The target is a flowering-plant protein of the bifunctional inhibitor/lipid-transfer protein/seed storage 2S albumin superfamily.

Target sequence: MILSCAGSDPDKDRKECTEQLVGLATCLPYVGGNAKAPTPDCCSGLKQVLKTSKKCLCVIIRDRNDPELGLTINVTLALGLPSVCNAPANVSQCPGMSSDL

Starting nanobody, numbered sequentially: QVQLVQSGGGLVQAGGSLRLSCAASVRDFGFYRIGWYRQAPGKQRELVADIKANGITKYADSGKGRFTISRDNAKNTVYLQMNRLKPEDTAVYYCHARNALDSDYHAWGQGTQVTVSS

Structure prediction before any mutation:
Amino acid sequence: MILSCAGSDPDKDRKECTEQLVGLATCLPYVGGNAKAPTPDCCSGLKQVLKTSKKCLCVIIRDRNDPELGLTINVTLALGLPSVCNAPANVSQCPGMSSDL
Amino acid sequence: QVQLVQSGGGLVQAGGSLRLSCAASVRDFGFYRIGWYRQAPGKQRELVADIKANGITKYADSGKGRFTISRDNAKNTVYLQMNRLKPEDTAVYYCHARNALDSDYHAWGQGTQVTVSS
């Protein structure tokens, strides 16, 4: 039996990232447009995720428009968040997200 | 694992109001979707109101216009305000939390009895 090599399972990708994204829950008001600035907890969580799990940021941005997620993420605010938090400058572009812009 | 503690409920006369509370023990509450469900004796559990992580709400027809779901992310708490209560609202009310990223992170509250006397 050939296990599928076609396409990833978005639910599996999100499951693999859930623990790594815990620290970003406090960023949601900012990236959703409901807060003027990120909180210190948001920025600390972002720095940790950028250090250890950049792929997980891409997963949540990729899936931001899935109505089952029930999240509101403005991509411009999300992409600008590292700069606002003074986080490391070497953030990689997310695969596939460039096609949306 | 998610743990939910419910409060509120009790006995009220028809036309009265109650507010139910559901407090969650999680660090990532902002990723959770919370729903209120009810189950009357001999009936299936049914959705009453739902609030997504982004605050978008949905209401079942039975409580629409009388019930309001809200969330306070700073307190890790979701509320159900029930106004103009009717005897047919008598049921055990449960909150249910589900992580938007991973449905394996979910839990039910312990249930709270709401009894509406005529």

Every structure and effect described here comes from a model's prediction of the interface, not from measurement.

## Candidate 1: Position 105

The binder's Tyr105, in CDR3, packs against target Thr18 and hydrogen-bonds to Glu19. What does Y105I do?

Prediction: The edit is beneficial and becomes the template. Ile105 gives up the hydrogen bond and only grazes Thr18, so the contacts do not explain the gain.

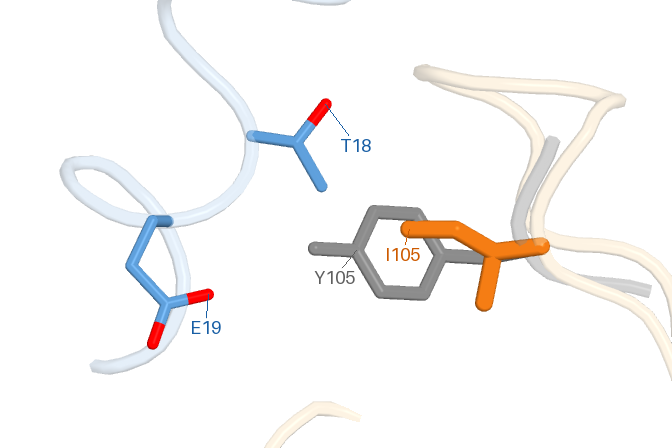
Y105I beside target Thr18 and Glu19, with the old side chain gray, the new one orange and target residues blue. Here and below, any dashes link polar atoms that lie close in one sampled model; the discussion ignores those that don't recur across predictions.

## Candidate 2: Two loops

Ala53 in CDR2 brushes target Gly70 and Leu71, while Ser103 in CDR3 has no steady partner. How does A53P+S103R fare?

Prediction: The pair stabilizes the complex and is carried forward. Pro53 packs against both loop residues, and Arg103 forms a salt bridge with target Asp11. Either gain may outweigh Arg103's closeness to the target's positive Arg14 and the loss of binder Lys52's hydrogen bond to the target's Pro67 backbone.

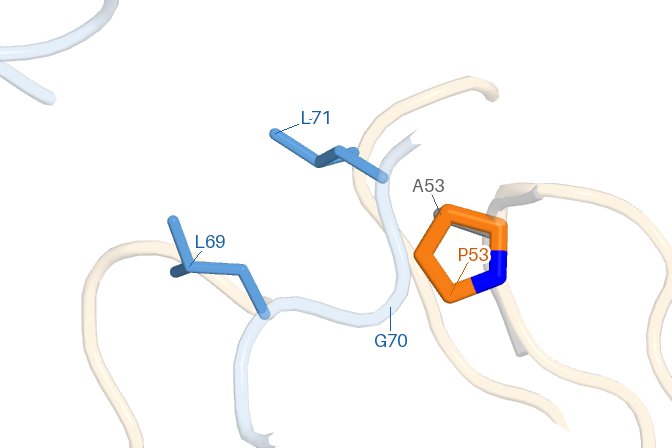
A53P beside target Leu69, Gly70 and Leu71.

## Candidate 3: Histidines in CDR2

Lys52 rests on target Gly70, and Pro53 on Gly70 and Leu71. What follows from K52H+P53H?

Prediction: Affinity is expected to fall sharply. The model cannot place the binder reliably, so the cause is unclear.

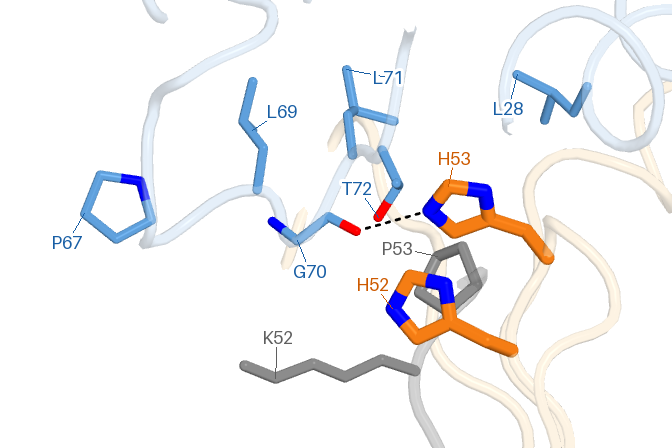
K52H+P53H near target Pro67, Gly70 and Leu71.

## Candidate 4: Positions 27 and 54

Arg27 in CDR1 touches target Val22. Asn54 packs against target Gly70 and Leu71 and hydrogen-bonds to Thr72 and the Gly70 backbone. What about R27M+N54S?

Prediction: The pair is deleterious. Met27 only skims Val22. Ser54 keeps the backbone-to-backbone bond with Gly70 and adds a bond to target Asn34, but loses asparagine's other contacts. Serine may be too short here, though either edit could be responsible.

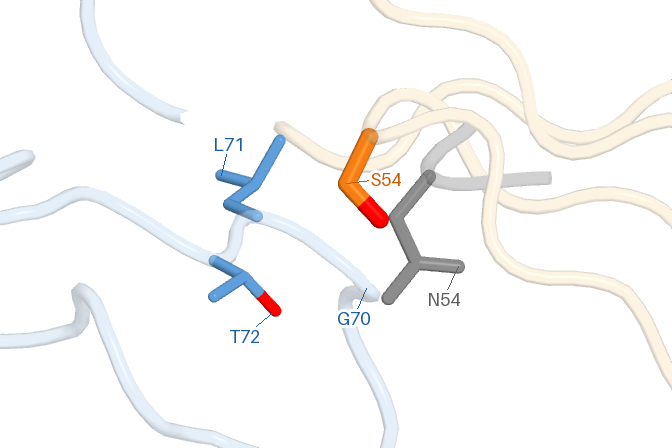
N54S beside target Gly70, Leu71 and Thr72.

## Candidate 5: Along CDR1

Asp28 contacts target Val22, Gly30 grazes Ala25 and Leu28, and Phe31 lies against Leu21, Ala25, Leu28 and Leu71. What does D28R+G30H+F31Y do?

Prediction: It strongly destabilizes the complex, leaving no dependable pose. Larger, polar side chains may suit this nonpolar surface poorly.

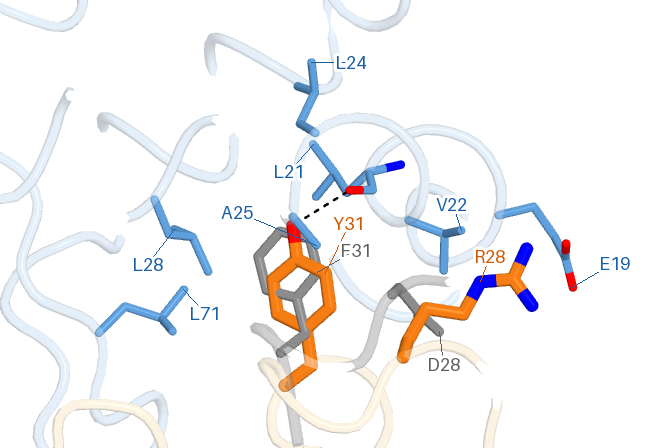
D28R and F31Y near target Leu21, Val22, Ala25 and Leu28.

## Candidate 6: Moving the rings

Asp28 touches target Val22, Phe31 covers the leucine-rich patch, and Leu101 packs against target Arg14, Thr18 and Leu21. How does D28Y+F31T+L101F compare?

Prediction: Modelled affinity decreases greatly. Tyr28 spreads onto target Gly23 and Ala25, and Phe101 trades Arg14 for Val22, Leu69 and Leu71. Thr31, however, retains only Ala25. Losing that ring's hydrophobic packing plausibly costs more than the new rings supply.

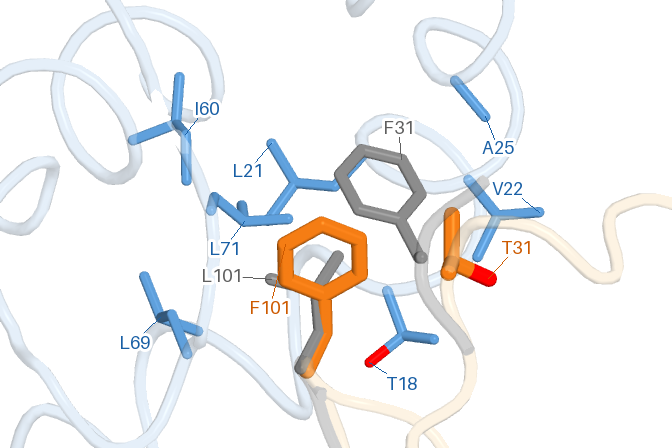
F31T and L101F among target Leu21, Ala25, Leu69 and Leu71.

## Candidate 7: Two aspartates and a glycine

Asp28 and Gly30 sit by the target helix bearing Val22 and Ala25, and Asp104 forms a salt bridge with target Lys15. What comes of D28L+G30K+D104G?

Prediction: The set is highly deleterious, with no trustworthy pose. Glycine cannot make that salt bridge, but the CDR1 edits may also contribute.

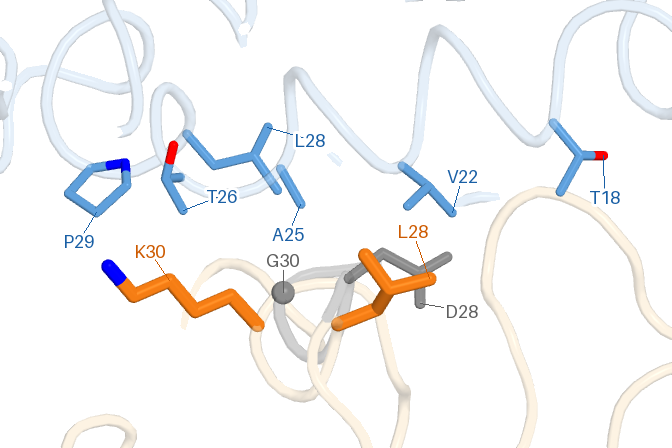
D28L and G30K near target Val22, Ala25 and Leu28.

## Candidate 8: Position 56

Ile56 in CDR2 makes no lasting target contact. Does I56V matter?

Prediction: The edit is neutral, and the template stays. Val56 is also clear of the target, which probably explains why losing a methyl group changes little.

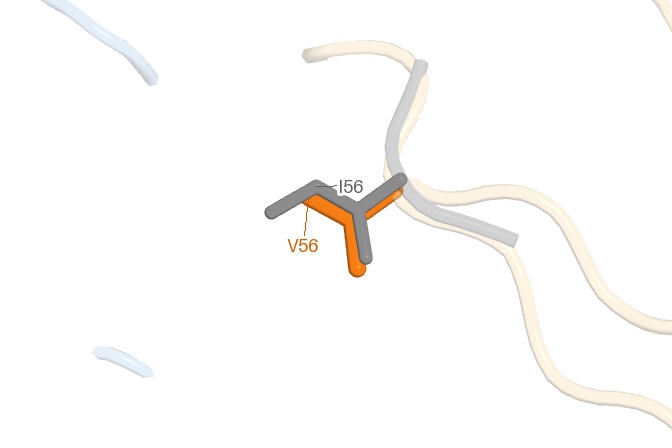
I56V, with no target residue close enough to draw.

## Candidate 9: An edit in each CDR

Arg27 meets target Val22, Pro53 meets Gly70 and Leu71, and Leu101 meets Arg14, Thr18 and Leu21. What does R27F+P53N+L101Q bring?

Prediction: Computed affinity drops steeply, and the binder's placement is uncertain. Putting polar amides at two hydrophobic packing positions is one possible cause.

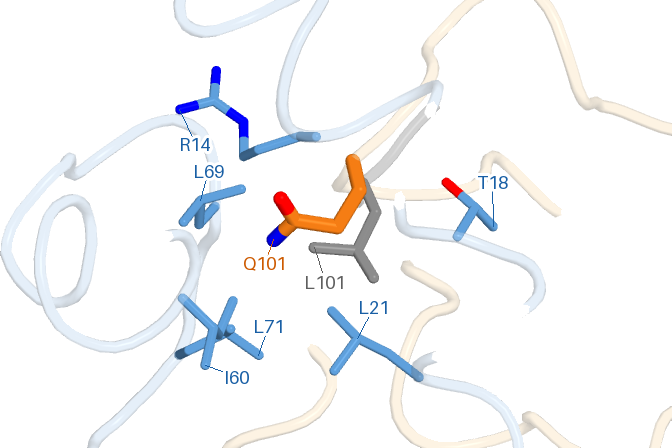
L101Q laid onto the earlier design's pose, near target Arg14, Thr18 and Leu21.

## Candidate 10: Glutamate at 102

Asp102 packs against target Lys15 and Thr18. What is the effect of D102E?

Prediction: It destabilizes the complex. Glu102 keeps both contacts, but binder Leu101 leaves target Arg14, and binder Arg103 loses its salt bridge to Asp11. The longer side chain may displace this stretch of CDR3.

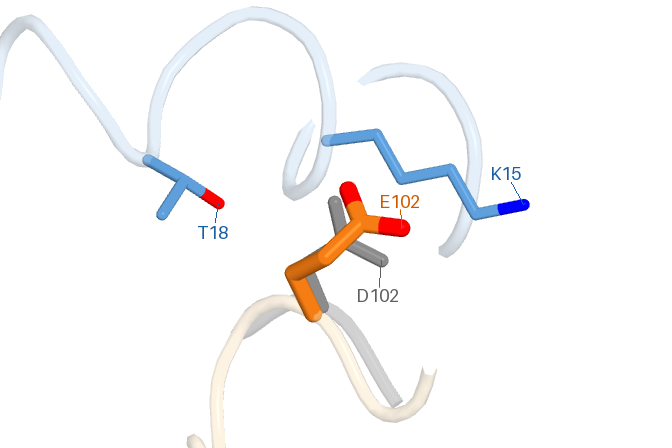
D102E beside target Lys15 and Thr18.

## Candidate 11: Asparagine at 102

What if the same Asp102, against target Lys15 and Thr18, undergoes D102N?

Prediction: Expected affinity is essentially unchanged, and the edit is not kept. Asn102 preserves both contacts, and Arg103's salt bridge survives. Together with the glutamate result, this suggests that length matters more than charge here.

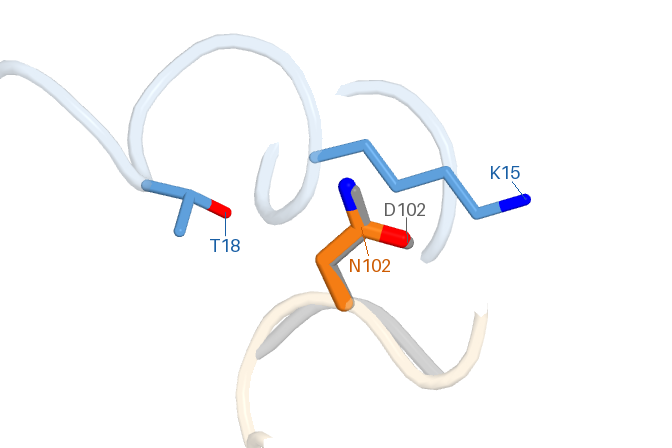
D102N beside target Lys15 and Thr18.

## Candidate 12: Positions 33, 34 and 100

Binder Arg33 and Ile34 have no steady target contacts, while Ala100 touches target Leu69. How does R33L+I34M+A100V fare?

Prediction: Modelled affinity increases, making this the new template. Leu33 and Met34 remain off the interface, and Val100 packs against Leu69. Binder Lys52 regains its bond to target Pro67, and Arg103 no longer sits close to target Arg14. Valine may offer Leu69 more nonpolar surface, but no edit can be credited alone.

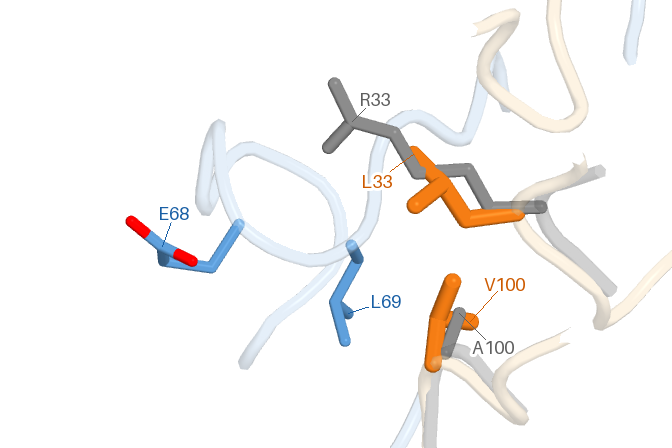
R33L and A100V near target Glu68 and Leu69.

## Candidate 13: Positions 27, 31 and 53

Arg27 touches target Val22, Phe31 covers the leucine patch, and Pro53 lies on Gly70 and Leu71. What does R27K+F31W+P53A do?

Prediction: The combination is deleterious. Trp31 keeps the patch, reaches target Ile60 and hydrogen-bonds to the Leu21 backbone. Meanwhile, Lys27 loses Val22 and Ala53 only brushes Gly70. Those losses may dominate, leaving tryptophan's own effect unknown.

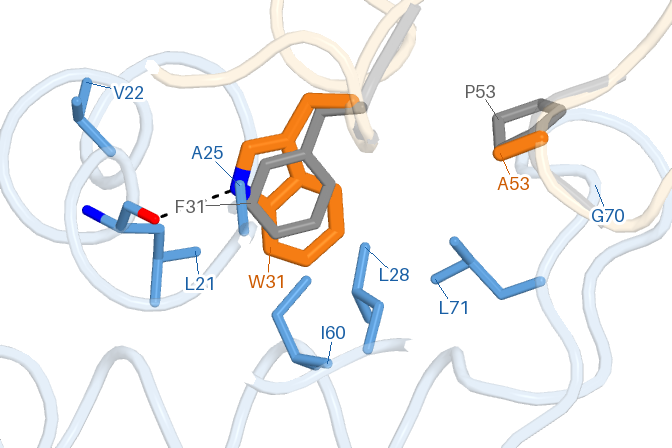
F31W and P53A among target Leu21, Ile60, Gly70 and Leu71.

## Candidate 14: Positions 53 and 99

Pro53 packs against target Gly70 and Leu71, and Asn99 in CDR3 lightly touches Thr18. What happens with P53M+N99D?

Prediction: The complex is greatly destabilized. Without a credible pose, the contacts cannot say which edit is responsible.

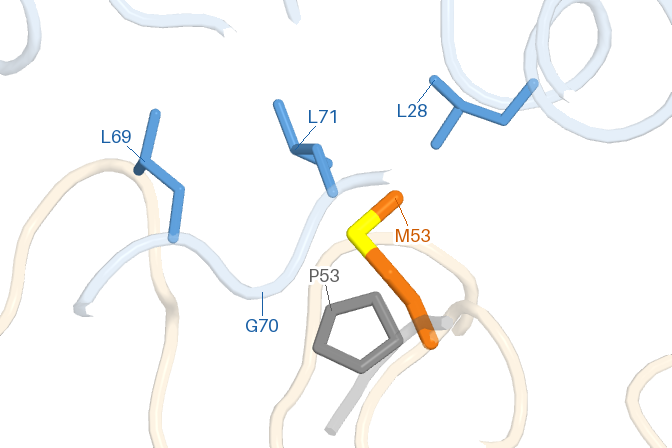
P53M near target Leu28, Gly70 and Leu71.

## Candidate 15: Positions 28, 53 and 103

Asp28 contacts target Val22, Pro53 contacts the Gly70 loop, and Arg103 pairs with Asp11. How does D28F+P53L+R103S perform?

Prediction: Computed affinity decreases sharply, and no convincing pose emerges. Serine cannot supply the salt bridge, which may be part of the reason.

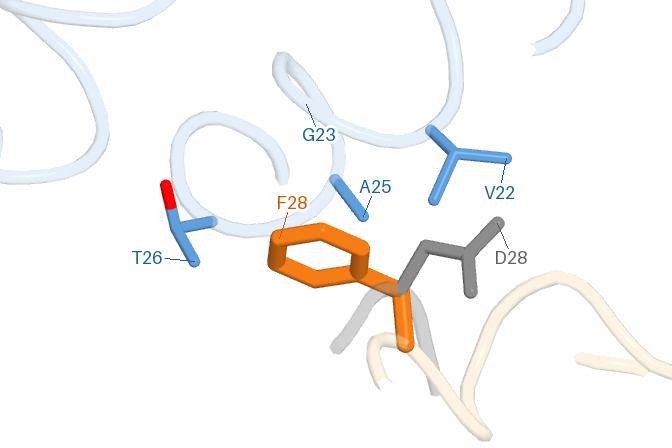
D28F near target Val22, Gly23 and Ala25.

## Candidate 16: Tyrosine at 53

Pro53 sits against target Gly70 and Leu71. What does P53Y do alone?

Prediction: It is neutral, so the template keeps proline. Tyr53 holds Leu71 and exchanges Gly70 for target Leu28, while binder Asn54 loses its Leu71 packing and a hydrogen bond to Gly70. Gains and losses appear to cancel.

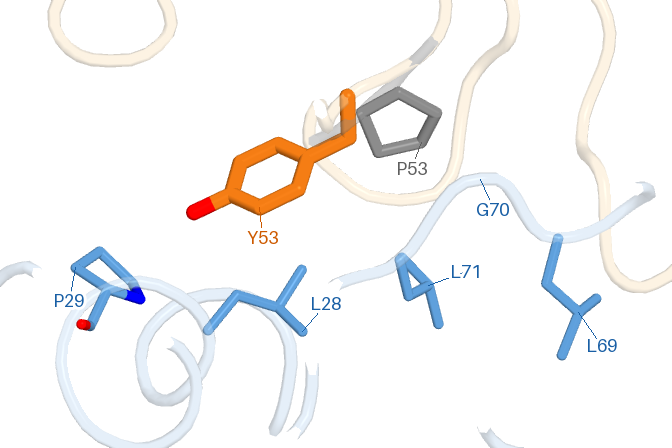
P53Y among target Leu28, Gly70 and Leu71.

## Candidate 17: Around the target's Leu71

Phe31 and Pro53 both touch target Leu71, while Lys52 packs against Gly70 and bonds to the Pro67 backbone. What follows from F31Y+K52R+P53I?

Prediction: The set is strongly deleterious. Tyr31 hydrogen-bonds to the target's Leu21 backbone but leaves Leu71, and Arg52 keeps only Pro67. Ile53 retains proline's contacts, yet binder Asn54 loses Leu71 and its backbone-to-backbone bond with Gly70. A looser hold on this loop is the likely cost.

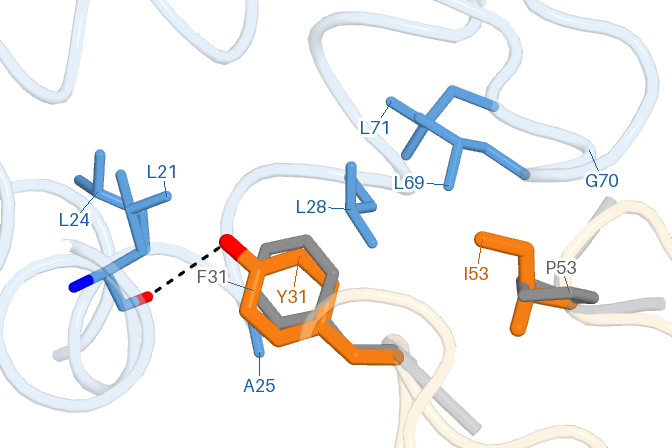
F31Y and P53I near target Leu21, Gly70 and Leu71.

## Candidate 18: Three aromatics

Arg27 touches target Val22, and Asn99 grazes Thr18. Leu101 packs against target Arg14, Thr18 and Leu21, with a backbone bond to Lys15. What does R27W+N99Y+L101W do?

Prediction: Expected affinity falls a long way. Trp27 hardly meets Val22, while Tyr99 packs against Thr18. Trp101 reaches target Ile60, Leu69 and Leu71 but gives up Thr18 and the Lys15 bond, and binder Asp102 also loses Thr18. The added bulk may unseat CDR3 from the helix.

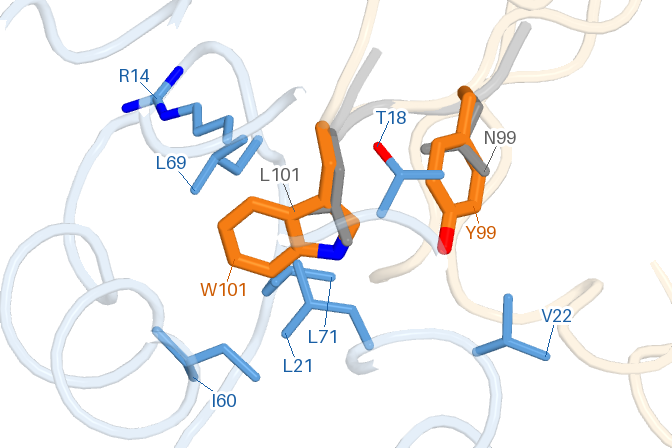
N99Y and L101W among target Arg14, Thr18, Leu21 and Leu69.

## What this target wants

The best design is candidate 12, carrying R33L+I34M+A53P+A100V+S103R+Y105I. Its predicted affinity is far above that of the start, with moderate confidence in the modelled interface.

Final sequence: QVQLVQSGGGLVQAGGSLRLSCAASVRDFGFYLMGWYRQAPGKQRELVADIKPNGITKYADSGKGRFTISRDNAKNTVYLQMNRLKPEDTAVYYCHARNVLDRDIHAWGQGTQVTVSS

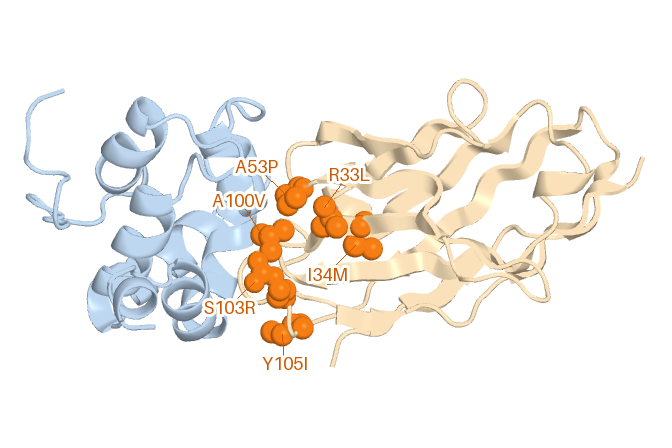
The final complex, with the target pale blue, the binder pale orange and side chains that differ from the start as orange spheres.

The predictions favor a hydrophobic center: binder Phe31 on target Leu21, Ala25, Leu28 and Leu71, Leu101 against the Thr18 helix, and Val100 on Leu69. Binder Arg27 and Asp28 flank this center at target Val22.

At the target's Gly70 loop, they favor Lys52 and Asn54 for backbone hydrogen bonds, with proline or tyrosine between them. In CDR3, they favor a short Asp or Asn at 102, Arg103 opposite target Asp11, Asp104 opposite target Lys15, and isoleucine over tyrosine at 105.

The clearest edit to avoid is lengthening residue 102 to glutamate. Every candidate that replaces Arg27, Asp28, Phe31, Lys52, Asn54 or Leu101 also fares worse, though always with other edits present. Larger rings often reach more of the target without raising predicted affinity, so the predictions favor preserving the existing fit over adding bulk.